# A minibinder for PTS sugar transporter subunit IIA

Our target was PTS sugar transporter subunit IIA from Acholeplasmataceae.

Target sequence: MNIFKETHIYLDLAIENKQALFNFIGDELKKLGRVTESKDFVRALNKRESEISTGIGDGLAIPHALDTSVLFPTVLYMRLKEPIAYEALDQKPVQEIFSIAMPNSYQKEHLEILSKIANLYLDDATKEALQAANTASKVYQLLSKTLK

Starting minibinder: NPGETEEEKEKRETKQAIVYIKGKFILKKALKVDHGDEAKKQSLRNQLKTLYDKFPDYFNEDSVDLMFDIIRILNQ

Backbone model:
């Protein structure tokens, strides 16, 4: 089962705040058959976020958790219609989100995906191409090789 | 780390990775700052200081090396 699919891409999302974002992530993962219960994964996200905020900087956040509720490794990409507040060191609001859901025992894969996502955004050409992509198909085209 | 469970190790490694990633984004900005923009340089020094002050236990060797590189760049 692929960790990243075109159906994992959400553009122009209207999300009001960080908690609404986490609820959306849990609900979509449940809808996709990736978690056993939305609320269980949301609890895992909140617990992980309370340790060190996943607001990275430059409008990027990577909310993530390993949890028993996760059935299959999953990455979602979300671009918000309007940025939201999200405790990043540069104090910029977040508008782009990669979320990572991993079963327990997938720590190595978890760390690899975190690094790959960060490196995508550290490369200005790749970041700009992604931000300019306005369809899920184009976004998938840009990300699928890296997130395999 | 001695006495650490597998779960404790995994949580520590994740926190170390996030600290390192945050540092890498600071480095990227430091590499782009105009050398005459002292206000921006100081903002970046403050971000780095905040990262270390909040999470000193999660600065492994790679994050410490990264911190020194950022300081060197911002002080040139």
């Amino acid at each position: 089962m692929n960790i990243f699919k075109e159906t994992h891409i959400y553009l122009d999302l209207a999300i009001e705040n960080k908690q609404a974002l986490f609820n959306f992530i849990g609900d979509e993962l449940k809808k996709l058959g990736r978690v056993t219960e939305s609320k269980d994964f949301v609890r895992a996200l909140n617990k992980r976020e309370s340790e060190i905020s996943t607001g990275i900087g430059d409008g990027l956040a990577i909310p993530h958790a390993l949890d028993t509720s996760v059935l299959f490794p999953t990455v979602l990409y979300m671009r918000l219609k309007e940025p939201i507040a999200y405790e990043a060191l540069d104090q910029k609001p977040v508008q782009e989100i990669f979320s990572i859901a991993m079963p327990n025992s997938y720590q190595k894969e978890h760390l690899e995906i975190l690094s790959k996502i960060a490196n995508l955004y550290l490369d200005d050409a790749t970041k700009e191409a992604l931000q300019a992509a306005n369809t899920a198909s184009k976004v998938y085209q840009l990300l699928s090789k890296t997130l395999k | 780390n001695p006495g650490e469970t597998e779960e404790e190790k995994e949580k520590r490694e994740t926190k170390q990775a996030i600290v390192y990633i945050k540092g890498k984004f600071i480095l990227k900005k430091a590499l782009k700052v105009d050398h005459g923009d002292e206000a921006k340089k100081q903002s970046l020094r403050n971000q780095l200081k905040t990262l270390y002050d909040k999470f000193p236990d999660y600065f492994n060797e790679d994050s410490v090396d990264l911190m020194f590189d950022i300081i060197r760049i911002l002080n040139q």

Every structure and every effect on binding here was computed from a prediction of the interface, and none was measured.

## The second helix and the middle of the first

The first candidate, the Lys54Gln variant, showed essentially unchanged predicted binding. Position 54 sat on the binder's second helix, where neither lysine nor glutamine made steady contact with the target, so the lost charge probably mattered little. The starting design remained the current lead.

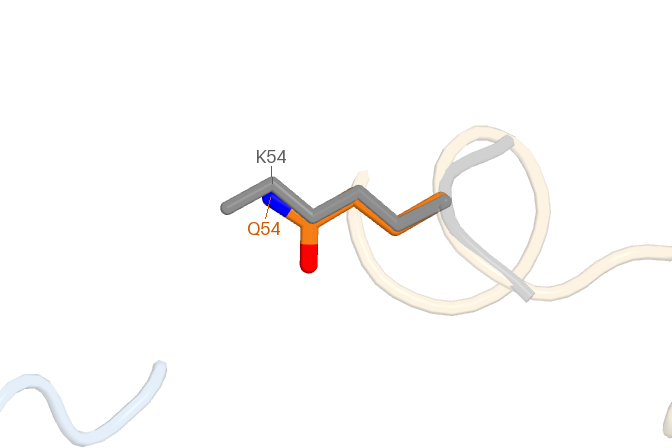
Lys54Gln, with the old side chain gray and the new one orange; target residues, blue in close-ups, are too distant to appear here. Only one of the repeated predictions is pictured each time, with dashes for its possible hydrogen bonds; the discussion ignores those that don't recur across predictions.

Owing to Ile18His, the modelled complex weakened sharply. Ile18, on the binder's first helix, had rested against target His64 and Leu114, and with histidine there the binder could not be placed reliably. A flat, polar ring was presumably a poor substitute for a branched hydrocarbon on that surface.

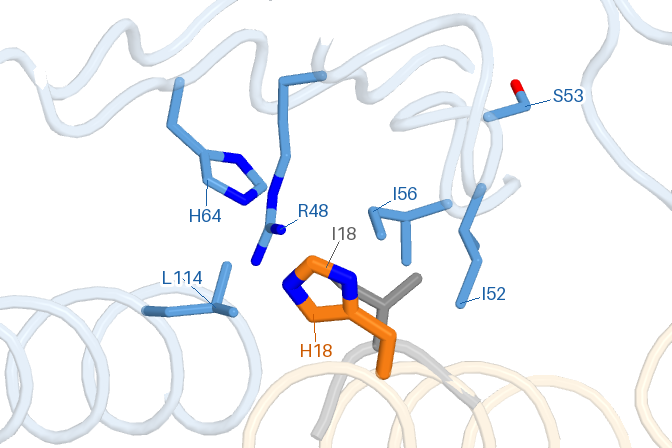
Ile18His among target residues including Ile52, Ile56, His64 and Leu114.

## Around target Leu122 and Ile52

If Lys28Pro was made, binding was likely to be far poorer. The binder's lysine had hydrogen-bonded to the backbone of target Tyr121, leaned on Leu122 and formed a salt bridge with Asp124. The proline variant had no dependable binding arrangement. Proline lacks the backbone NH that a helix needs, so it may have distorted the first helix as well as removing those contacts.

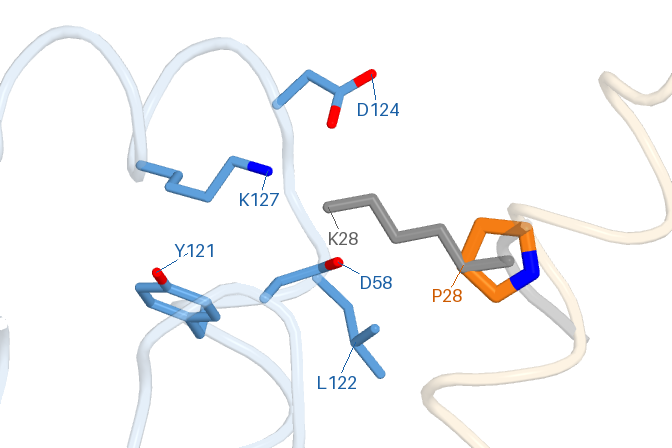
Lys28Pro beside target Tyr121, Leu122, Asp124 and Lys127.

Lys28Gln was a predicted gain for binding. Glutamine gave up the salt bridge to target Asp124, stayed against Leu122, and hydrogen-bonded to the backbone of Leu122 instead of Tyr121. It also removed a positive charge near target Lys127. Relief of that repulsion may have helped in this particular sequence, although the contacts alone could not settle the balance. This candidate became the current lead.

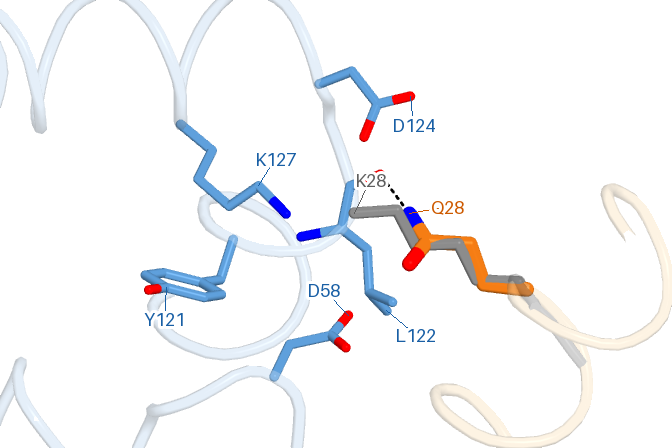
Lys28Gln beside target Tyr121, Leu122, Asp124 and Lys127.

The Phe55Leu variant showed poorer predicted binding. From a binder loop, both side chains reached target Ile52, but other contacts shifted: binder Lys15 left Ile52 as Ile18 reached it, and binder Lys22 met target Ile56 while losing its hydrogen bond to the Gly55 backbone. The larger ring may have helped keep this region seated.

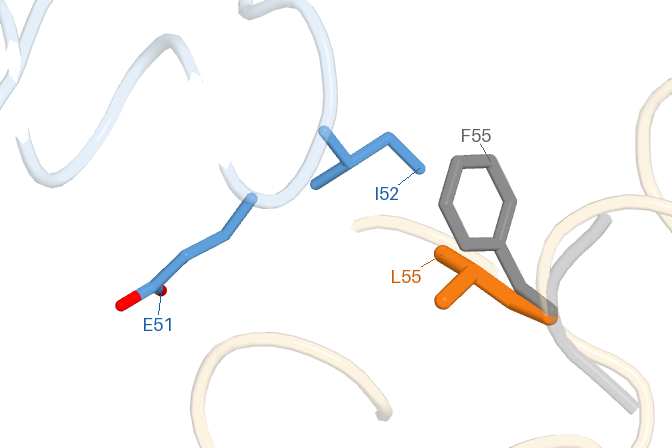
Phe55Leu next to target Glu51 and Ile52.

With Lys32Arg, the modelled complex stayed about as strong as before. Either residue, far along the binder's first helix, formed a salt bridge with target Asp124, suggesting that the two positive groups were interchangeable here. The current lead kept its lysine.

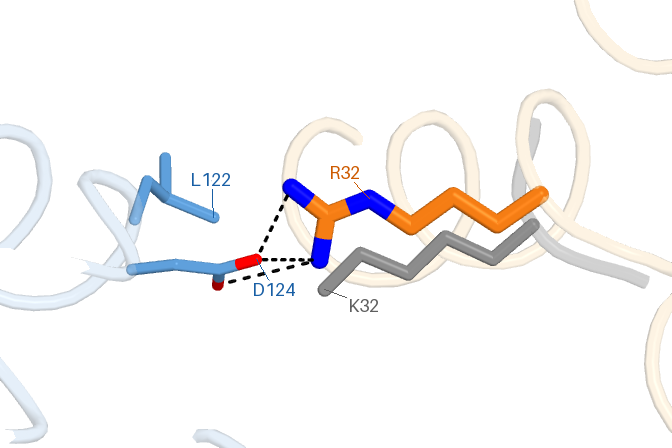
Lys32Arg near target Leu122 and Asp124.

## The target loops at Gly55 and Leu89

If Lys22Arg was made, binding was likely to be much poorer. From the binder's first helix, Lys22 had donated hydrogen bonds to the backbone of target Ser53 and Gly55 while lying against Leu89. Arginine left the binder without a trustworthy placement. Notice that the charge was conserved, so the loop probably needed lysine's reach and compact tip.

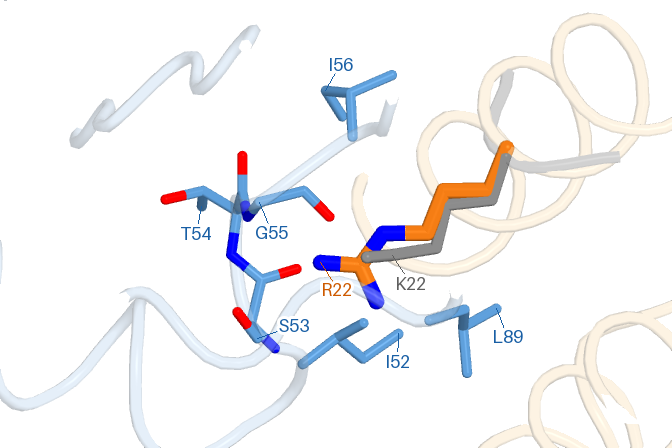
Lys22Arg, laid onto the earlier design's pose, with target Ser53, Thr54, Gly55 and Leu89.

Thr50Ile was binding-neutral in the prediction and was not kept. On the binder's second helix, threonine and isoleucine both touched target Leu89. A more hydrophobic side chain found no new partner and apparently added little.

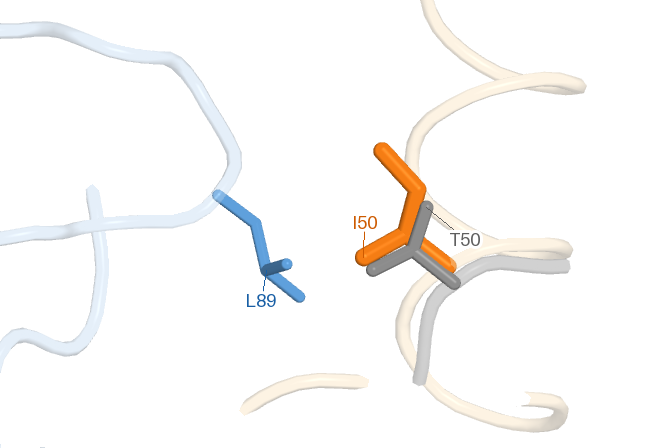
Thr50Ile beside target Leu89.

The Ile26Ala variant showed far poorer predicted binding. Binder Ile26 had only grazed target Leu89, yet with alanine no convincing complex emerged. The interface contacts did not explain this. One possibility is that the isoleucine supported the binder's own fold from its place on the first helix.

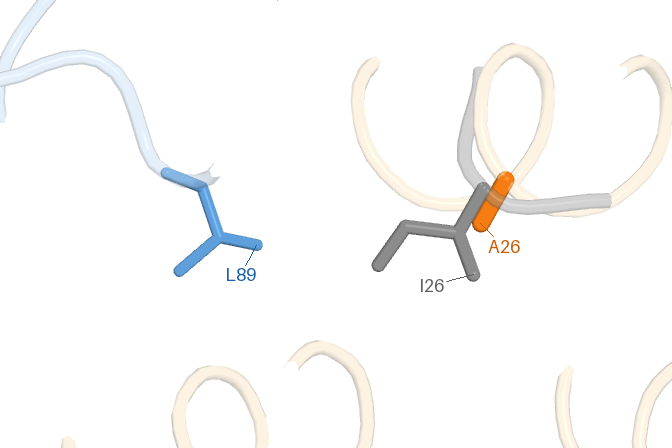
Ile26Ala near target Leu89.

## Along the binder's first helix

Owing to Glu13Leu, the modelled complex weakened. Both glutamate and leucine merely brushed target Gln107 and Leu111, so the contacts offered no clear cause. Putting a hydrophobic residue near a target leucine was not enough to produce close packing.

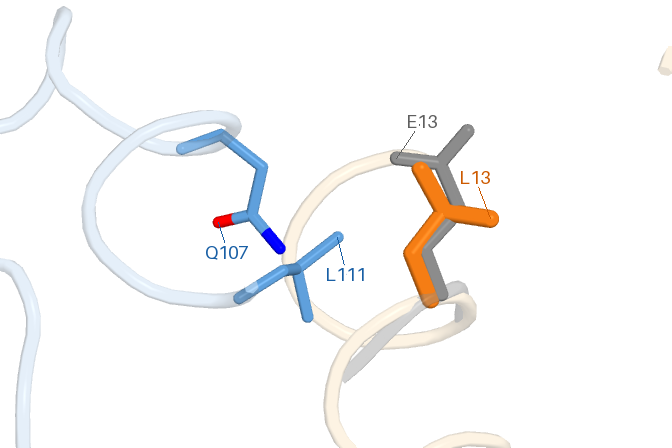
Glu13Leu near target Gln107 and Leu111.

If Lys15Ile was made, binding was likely to be better. Lysine had lain against target Glu51 and Ile52, whereas isoleucine kept only Ile52, a natural hydrophobic partner. Nearby, binder Glu7 gained a salt bridge to target Lys47, and binder Thr14 met target Arg48. Binder Lys11 settled against target Glu51 and no longer sat near the like charge of Lys47. The whole stretch of helix seemed to fit more comfortably, and Lys15Ile joined Lys28Gln in the current lead.

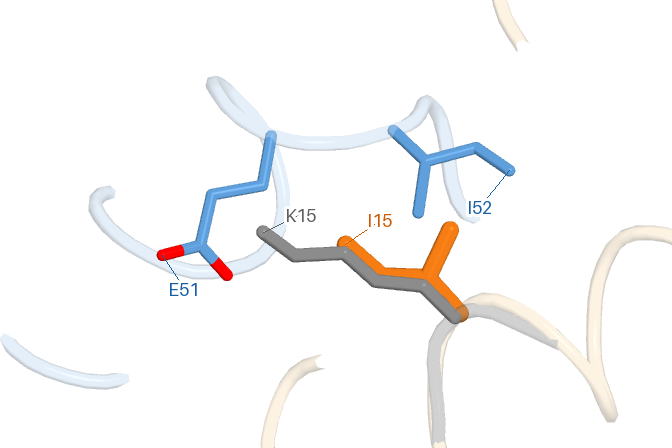
Lys15Ile beside target Glu51 and Ile52.

Phe25Leu was a predicted loss for binding. The binder's ring had spanned a hydrophobic patch formed by target Ile56, Leu60, Ala118, Tyr121 and Leu122. Leucine kept Ile56 and Leu122 but traded the rest for Gly57 and Asp58, and binder Lys22 lost its hydrogen bond to target Gly55. Leucine was probably too small to cover the patch.

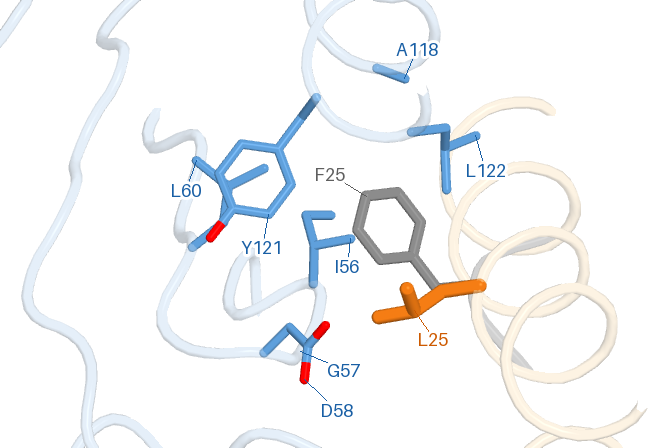
Phe25Leu among target Ile56, Leu60, Ala118, Tyr121 and Leu122.

The Ile15Leu variant showed poorer predicted binding. Where the binder's isoleucine had touched target Ile52, leucine also reached Arg48 and Glu51, so wider contact was no guarantee of improvement. Because these side chains are isomers, shape was the likely difference: isoleucine branches at the beta carbon, next to the backbone, and leucine one carbon farther out.

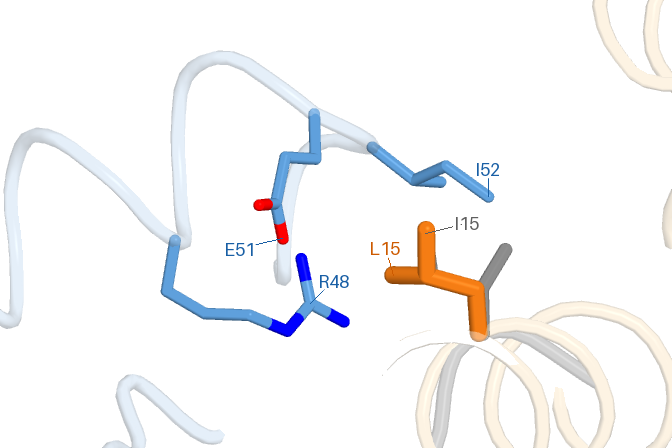
Ile15Leu with target Arg48, Glu51 and Ile52.

## The side chains surrounding target Leu89

Owing to Leu51Tyr, the modelled complex weakened greatly. Tyrosine on the binder's second helix kept leucine's contact with target Leu89, and binder Lys22 even gained one with target Ile56. No missing contact accounted for the result, though a bulky ring with a polar tip may have been hard to accommodate.

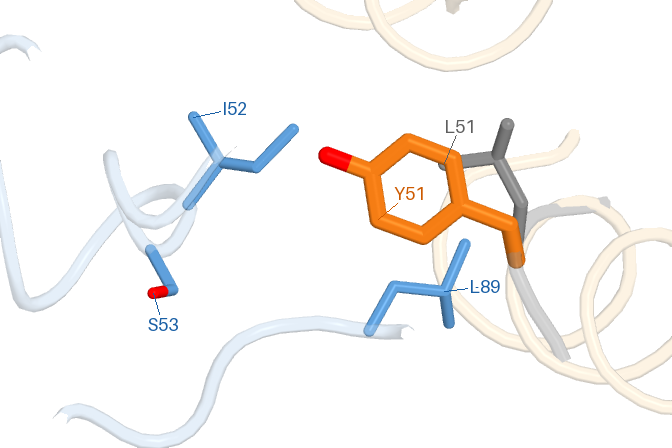
Leu51Tyr with target Ile52, Ser53 and Leu89.

If Gln47Tyr was made, binding was likely to be far poorer. One turn earlier on the same binder helix, both residues lay against target Leu89 and Asp90, and with tyrosine present binder Ile26 also closed onto Leu89. Again the contacts left the loss unexplained. Perhaps a flexible amide suited this loop better than a rigid ring.

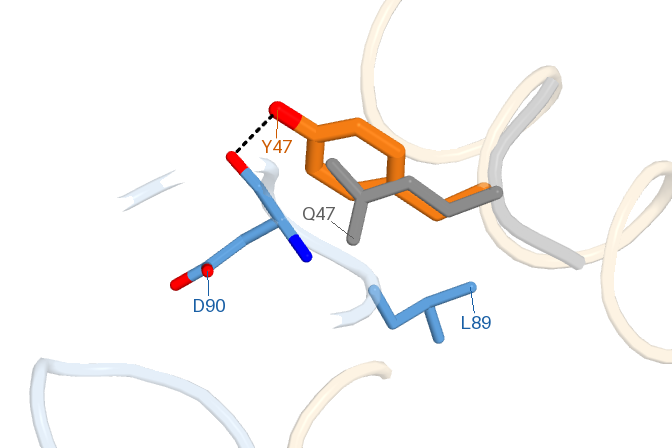
Gln47Tyr beside target Leu89 and Asp90.

Lys22Thr was a large predicted loss for binding. Threonine still touched target Leu89, but the contact with Ile52 and the hydrogen bonds to the Ser53 and Gly55 backbone disappeared. Together with the arginine candidate, this suggested a precise requirement, with threonine too short to reach the loop and arginine too long or broad to fit it.

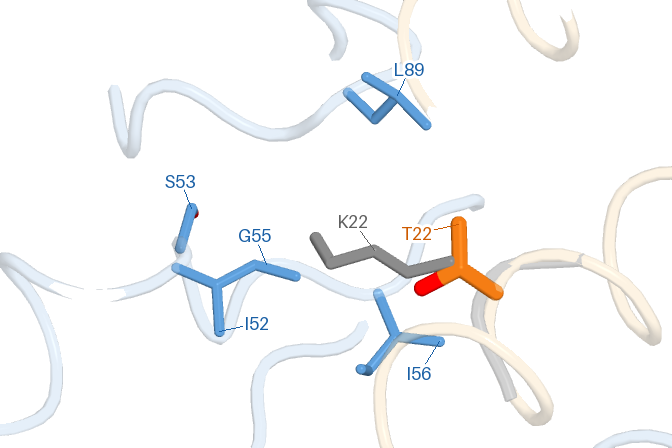
Lys22Thr with target Ile52, Ser53, Gly55 and Leu89.

## The first helix opposite target Leu122 and Ile52

The Gln28Leu variant showed about the same predicted binding as the current lead, which kept glutamine. Leucine preserved the contact with target Leu122 but could not hydrogen-bond to its backbone. Either that bond contributed little, or hydrophobic contact made up for it.

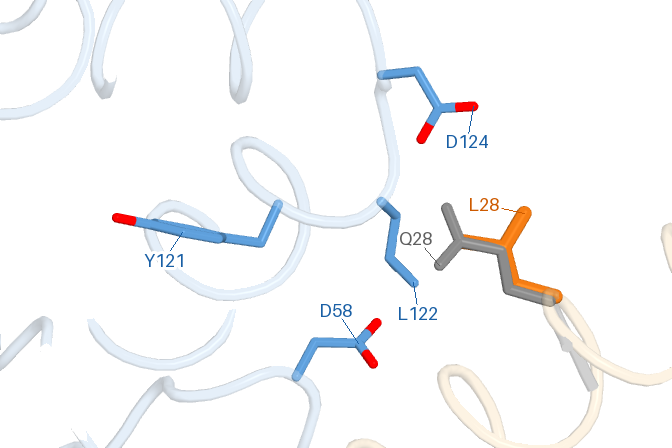
Gln28Leu near target Tyr121, Leu122 and Asp124.

With Ile15Val, the modelled complex held much as before, and isoleucine stayed in the current lead. Valine retained the contact with target Ile52 despite being a carbon smaller. It shares the beta branching that leucine lacks, which supported the idea that bulk near the backbone mattered here.

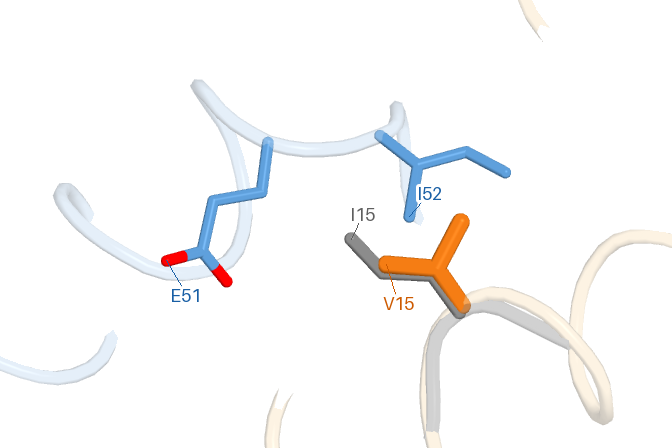
Ile15Val beside target Glu51 and Ile52.

Gln28Lys was a predicted gain for binding and was carried forward. The restored lysine stayed against target Leu122, moved the backbone hydrogen bond back to Tyr121 and recovered the Asp124 salt bridge, although it again sat near Lys127. Far along the helix, binder Glu10 gained a salt bridge with target Arg48 and a contact with Leu66.

Recall that the opposite mutation had been favored while the binder still carried Lys15. The lysine at 28 made the same contacts in both settings, so these did not explain the reversal. Ile15 may have changed how the helix sat, and with it the preference at position 28.

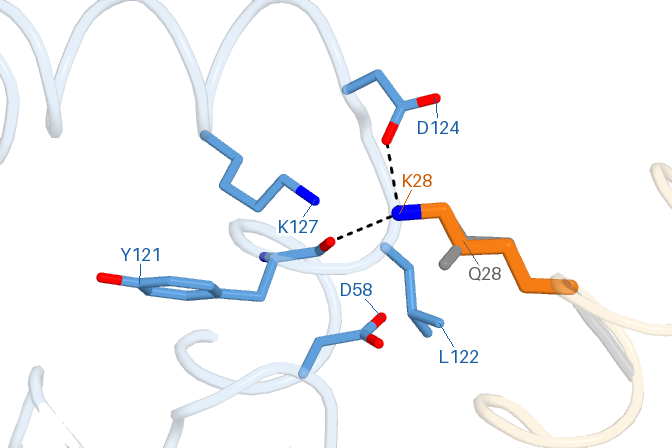
Gln28Lys beside target Tyr121, Leu122, Asp124 and Lys127.

## What this target wants from a binder

That last candidate was the best overall. It differed from the start only by Lys15Ile, yet its predicted binding was far better, and its interface was modelled with confidence.

Final minibinder: NPGETEEEKEKRETIQAIVYIKGKFILKKALKVDHGDEAKKQSLRNQLKTLYDKFPDYFNEDSVDLMFDIIRILNQ

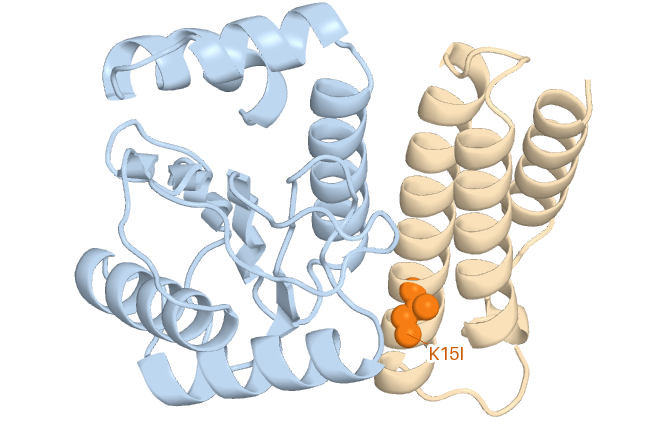
The whole final complex, with the target pale blue, the binder pale orange and the Lys15Ile side chain as orange spheres.

So what did the predictions favor? The binder's first helix carried most of the interface, with a hydrophobic face matched closely in shape. That meant a beta-branched isoleucine or valine at 15 against target Ile52, isoleucine at 18 by target His64, and phenylalanine at 25 spanning the patch from target Ile56 to Leu122. Binder Ile21 belonged to this face too, but was never varied. Among these residues, the predictions strongly favored lysine at 22, bonded to the backbone of target Ser53 and Gly55.

Around that core, charges were paired: binder Glu7 and Glu10 with target Lys47 and Arg48, binder Lys29 with target Asp58 and Asp90, and binder Lys28 and Lys32 with target Asp124. Arginine served equally at 32, while lysine was preferred at 28 only once Ile15 was present. Beyond the first helix, the predictions favored keeping binder Gln47 and Leu51 against target Leu89, and binder Phe55 against target Ile52. Positions 50 and 54 tolerated the mutations tried.

They argued against proline at binder position 28, histidine at 18, arginine or threonine at 22, tyrosine at 47 or 51, and leucine in place of Ile15, Phe25 or Phe55. They also favored leaving binder Glu13 and Ile26 alone, even though both had scarcely reached the target when they were mutated.